Student: The target is Thiocystis RecX, possibly just one domain of it: MARKLAARGFVEEDIHAVLDHLVAEGFVDEARLAEHYVAERMGKGFGPLRIRGELREKGLEDDLIERSLEPLRDEWPACLADTCDRRFGAEPPVDRAEYGRRARFLEQRGFPTDSIRRVLRWPD

The starting binder is an antibody Fv, with heavy (HC) and light (LC) chains each numbered sequentially: VH: QVQLQQSGPELVRPGASVKISCKASGYTFDDQFMNWVKQRPGQGLEWIGWIFALFDVAKYNEKFKGKATLTVDKSSSTAFMQLSSLTSEDSAVYFCATEETNGLDYWGQGTTVTVSS VL: DIVMTQAAFSNPVTLGTSASISCRSSKSLLNRNGNTNLYWYLQRPGQSPQLLIYRASNRYSGVPDRFSGSGSGTDFALRISRVEAEDVGVYYCGQGLGPRDTFGTGTKLELK

Where is the site?

Tutor: It covers the target's helical residues within Arg96–Arg117, plus the loops Glu91–Asp95 and Trp122–Asp124. All structures and binding changes here are computed, and none is confirmed by measurement.

Student: HC Glu99 forms a salt bridge with target Arg96, while HC Thr101 grazes target Ala97. After HC E99D and T101D, how well does it bind?

Tutor: Probably better, so this becomes the parent sequence. Both contacts persist, and HC Asn102 gains hydrogen bonds to target Asp95 and Arg96. The loop may sit more snugly, though neither change can be credited alone.

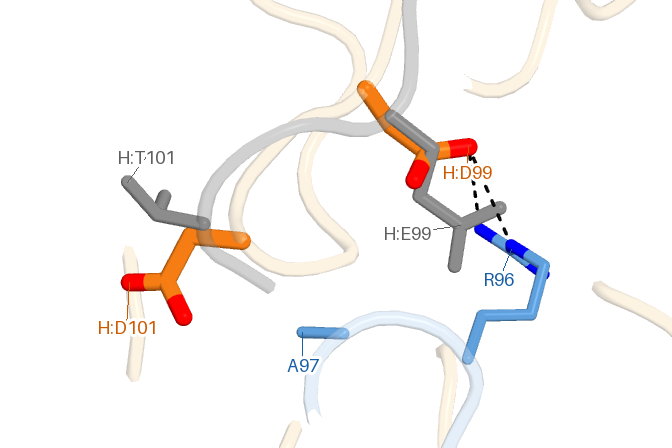
HC E99D and T101D beside target Arg96 and Ala97, with old side chains gray, new ones orange and target residues blue. Only one of the repeated predictions is pictured each time, with dashes for its possible hydrogen bonds; some don't hold up in repeat predictions, and the text doesn't count them.

Student: LC Pro99 just brushes target Asp124. True or false: P99F changes binding very little.

Tutor: False; predicted binding deteriorates. Phenylalanine reaches target Asp95, Arg96, Tyr99, Trp122 and Pro123, but proline's rigidity may matter more than added contact.

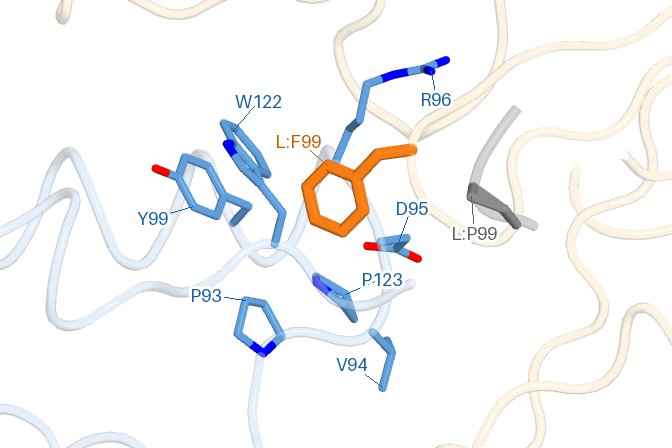
LC P99F with target Arg96, Tyr99 and Trp122.

Student: HC Val57 rests against target Arg117. Does V57I compromise recognition?

Tutor: No, predicted recognition is unaffected, and valine stays. Isoleucine meets the same arginine, and its extra carbon apparently adds little.

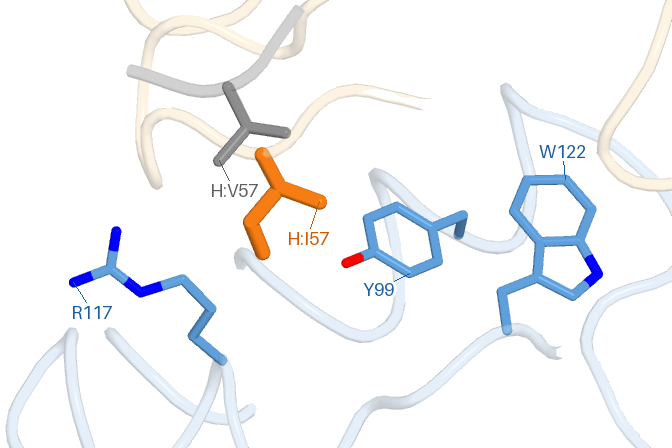
HC V57I with target Tyr99, Arg117 and Trp122.

Student: HC Asp99 pairs with target Arg96. Is the D99Y variant a stronger binder than the parent sequence?

Tutor: No, it is predicted to be weaker. Tyrosine touches Arg96 without a salt bridge, and HC Asn102 loses target Asp95. A compact acid seems to suit this spot.

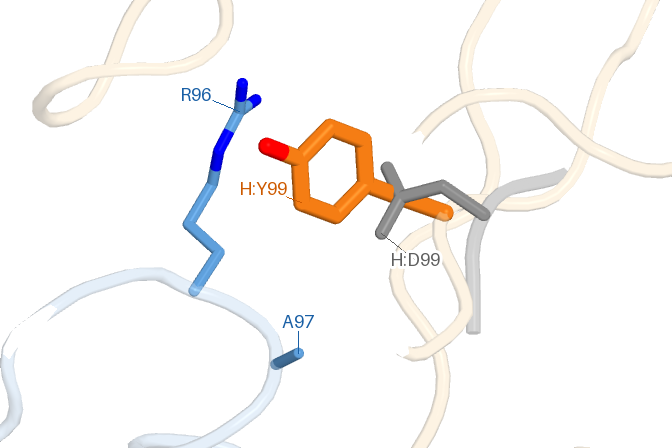
HC D99Y with target Arg96 and Ala97.

Student: HC Phe52 lies against target Tyr99 and Ala103. Weaker or stronger with F52L?

Tutor: Weaker, by prediction. Leucine keeps only Tyr99, and HC Trp50 loses target Trp122. The ring probably fills this space better.

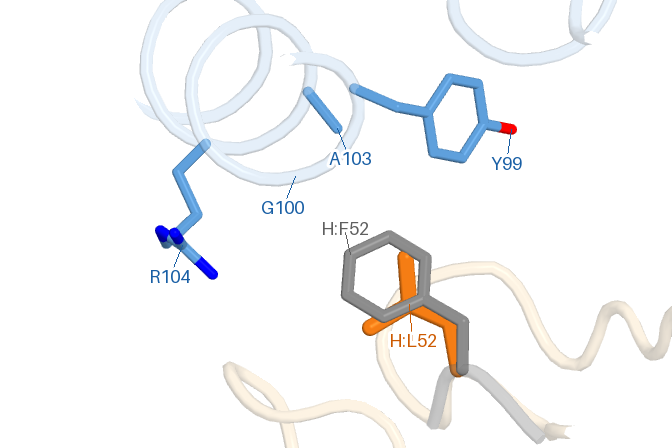
HC F52L with target Tyr99, Gly100 and Ala103.

Student: HC Asp101 skims target Ala97, and LC Asn37 hydrogen-bonds to target Asp95. Would you tell me whether HC D101S with LC N37D binds more tightly or more loosely?

Tutor: Far more loosely, the prediction says. Ser101 grazes target Ala97 and Arg101, while LC Asp37 and HC Asn102 both lose Asp95. Repulsion between the aspartates is plausible, but this step cannot separate the changes.

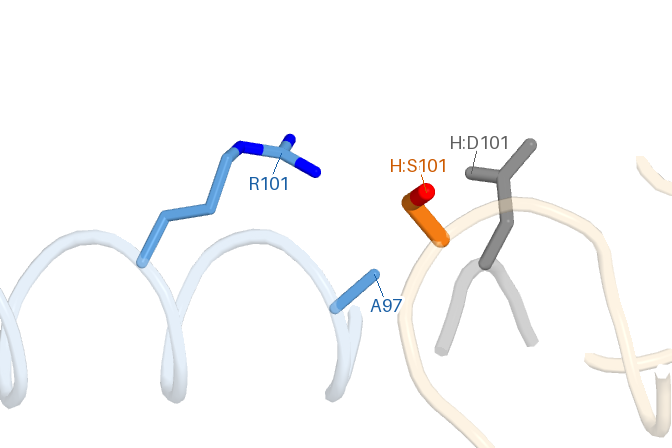
HC D101S with target Ala97 and Arg101.

Student: LC Asp101 also forms a salt bridge with target Arg96. After LC D101P, how well does it bind?

Tutor: Probably about as well, so aspartate stays. Proline rests against Arg96 instead, perhaps tolerated because HC Asp99 still supplies a countercharge.

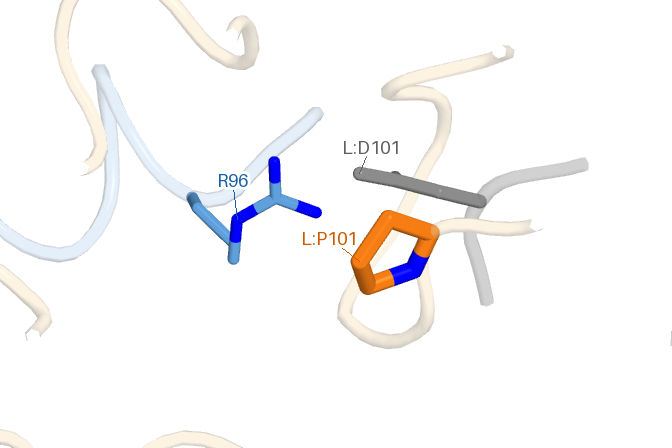
LC D101P with target Arg96.

Student: HC Phe33 contacts target Arg96, Tyr99 and Gly100. True or false: F33W changes binding very little.

Tutor: False; modelled binding worsens. Tryptophan hydrogen-bonds to Arg96's backbone but loses Gly100, and HC Asn102 loses its bonds to target Asp95 and Arg96. The larger ring may crowd that network.

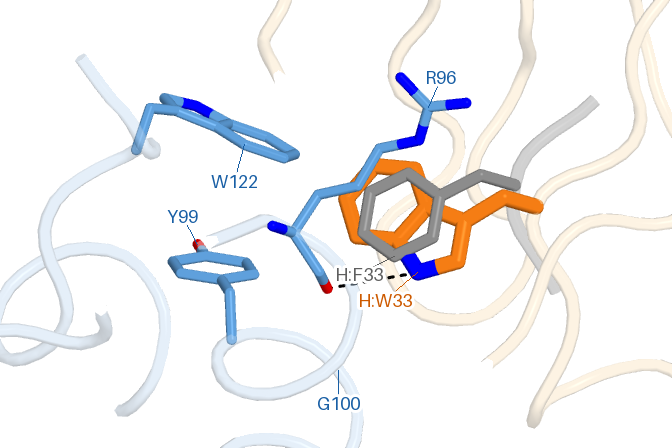
HC F33W with target Arg96, Tyr99 and Gly100.

Student: LC Arg32 touches target Val94 and hydrogen-bonds to target Pro92's backbone. Does R32F compromise recognition?

Tutor: Yes, in the prediction. Phenylalanine retains only Val94, and LC Asn33 loses its hydrogen bond to target Glu98. A nonpolar ring may suit these acidic surroundings poorly.

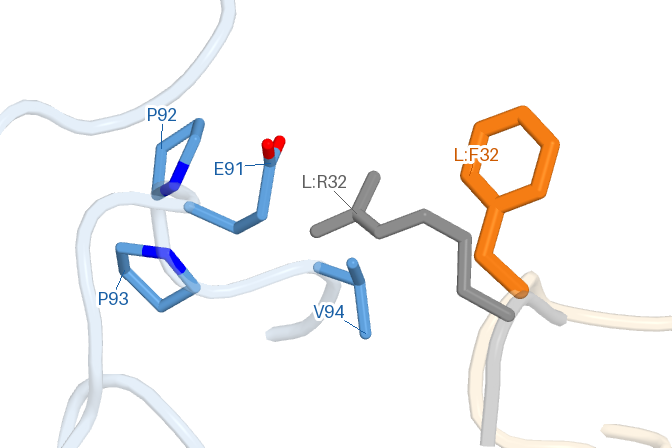
LC R32F with target Glu91, Pro92 and Val94.

Student: HC Val57 still leans on target Arg117. Is V57L a stronger binder?

Tutor: Yes, predicted stronger, and it becomes the parent sequence. Leucine keeps Arg117, HC Phe55's backbone bonds to that arginine, and HC Lys59 pairs with target Asp124. Isoleucine brings similar contacts, so these don't explain the gain; leucine's shape may simply fit better.

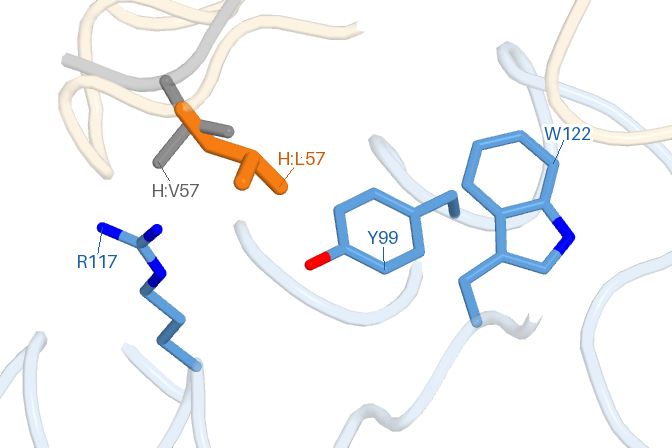
HC V57L with target Tyr99, Arg117 and Trp122.

Student: LC Arg32 now touches target Glu91 and Val94, bonds to Pro92, and sits near positively charged Arg102. Weaker or stronger with R32H?

Tutor: Neither, by prediction, so arginine stays. Histidine keeps Glu91 and Val94 but, like phenylalanine, drops the Pro92 bond. Staying polar while easing repulsion from Arg102 may compensate.

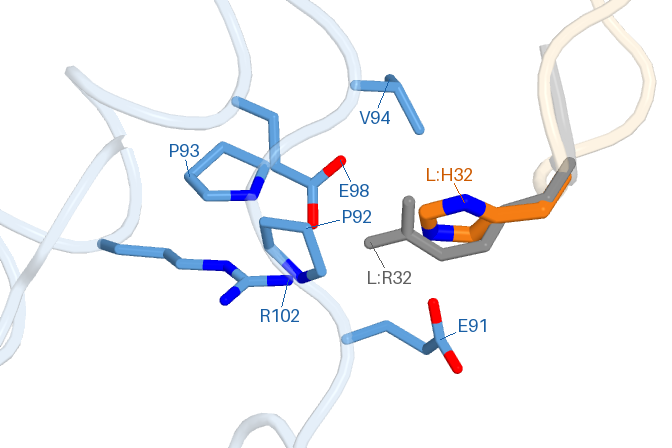
LC R32H with target Glu91, Val94 and Arg102.

Student: HC Asp31 touches target Arg104 and hydrogen-bonds to it through its own backbone. Does D31G bind more tightly or more loosely?

Tutor: Neither; expected binding is similar, and aspartate remains. Glycine keeps the backbone bond, suggesting the side chain contributes little.

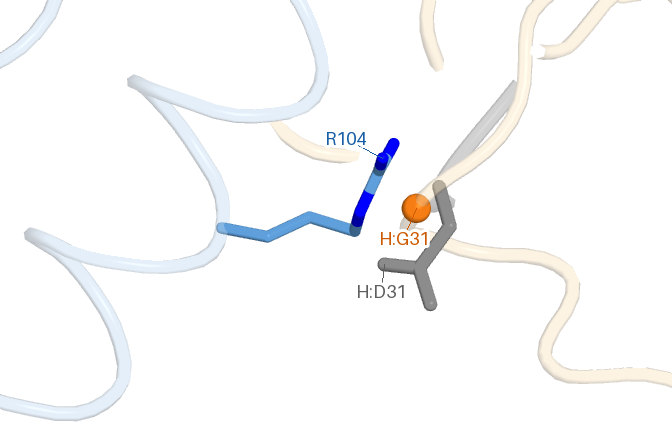
HC D31G with target Arg104.

Student: HC Phe55 contacts target Tyr99, Ala103, Thr113, Ile116 and Arg117. After F55L, how well does it bind?

Tutor: Probably better, making this the parent sequence. Leucine stops packing against Arg117 but keeps the backbone bond to it and the other contacts, while HC Phe52 gains target Gly100. A smaller hydrophobic group may settle more easily between the helices.

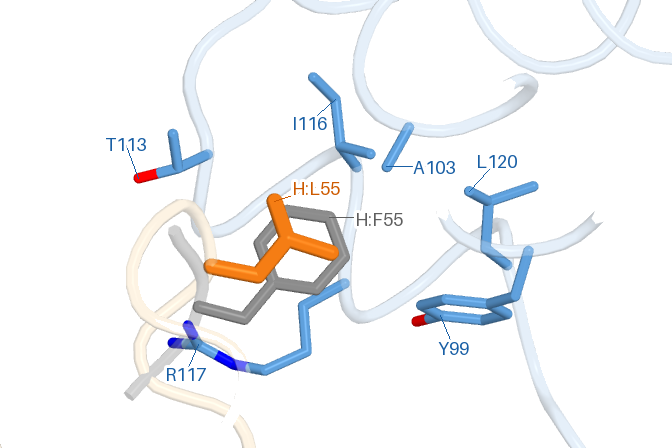
HC F55L with target Tyr99, Ala103, Thr113, Ile116 and Arg117.

Student: HC Gln32 makes no lasting target contact. True or false: Q32E changes binding very little.

Tutor: True, as modelled, so glutamine stays. Glutamate finds no steady partner either, which probably leaves its charge unused.

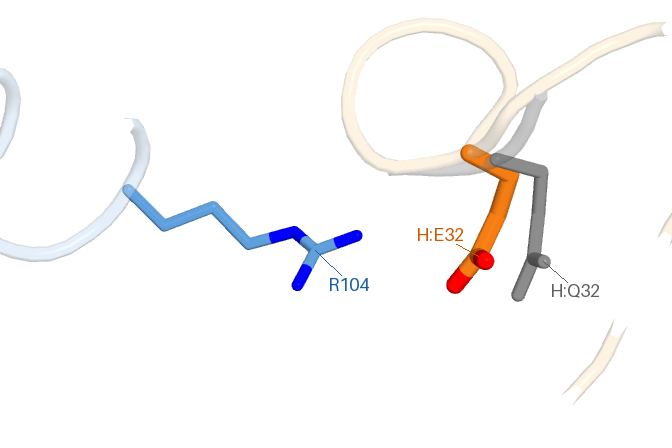
HC Q32E with target Arg104.

Student: LC Arg100 forms a salt bridge with target Asp124. Does LC R100S, together with Q32E at the unengaged HC Gln32, compromise recognition?

Tutor: No, predicted recognition is unaffected, and neither is kept. Neither new residue holds the target steadily. Since Q32E alone is neutral, that bridge appears dispensable.

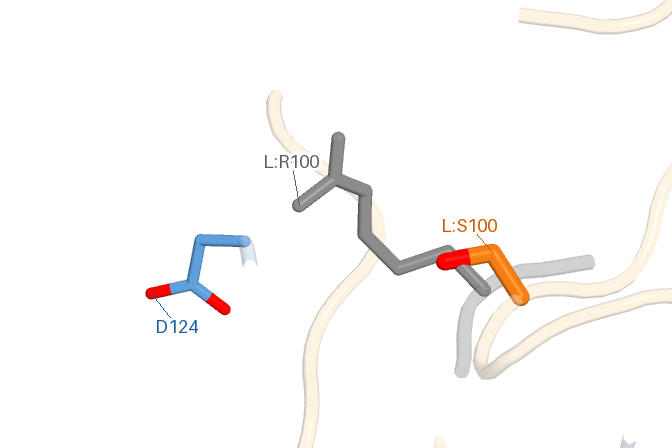
LC R100S with target Asp124.

Student: Which design is best overall?

Tutor: The one carrying HC F55L, V57L, E99D and T101D, predicted to bind far better than the start: VH: QVQLQQSGPELVRPGASVKISCKASGYTFDDQFMNWVKQRPGQGLEWIGWIFALLDLAKYNEKFKGKATLTVDKSSSTAFMQLSSLTSEDSAVYFCATDEDNGLDYWGQGTTVTVSS VL: DIVMTQAAFSNPVTLGTSASISCRSSKSLLNRNGNTNLYWYLQRPGQSPQLLIYRASNRYSGVPDRFSGSGSGTDFALRISRVEAEDVGVYYCGQGLGPRDTFGTGTKLELK

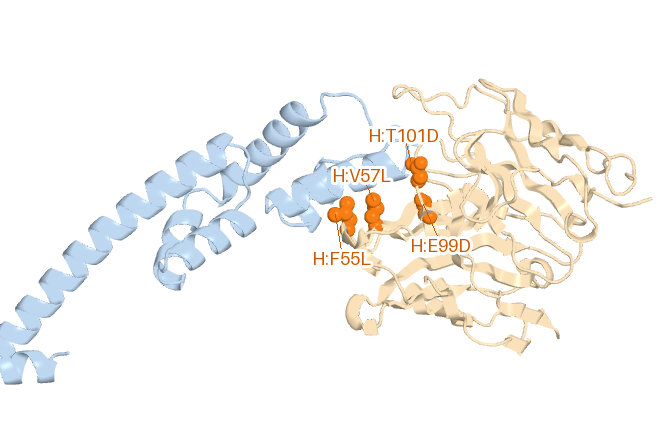
The final complex, target pale blue and binder pale orange, with changed side chains as orange spheres.

Student: What does this target want from a binder?

Tutor: The predictions favor a well-fitted hydrophobic cluster over target Tyr99, Gly100, Ala103 and Ile116: phenylalanine at HC 33 and 52, leucine at HC 55 and 57. Beside it, they favor an acid at HC 99 facing target Arg96, in a loop also carrying Asp101, with HC Asn102 and LC Asn37 hydrogen-bonding to target Asp95. LC 32 does best with a polar residue, arginine or histidine. The side chains at HC 31, LC 100 and LC 101 appear replaceable.

They disfavor extra bulk at HC 33, leucine at HC 52, and the aromatic replacements at HC 99 and LC 99, as well as phenylalanine at LC 32. An acid facing target Asp95 is also suspect, though it appears only in a paired change.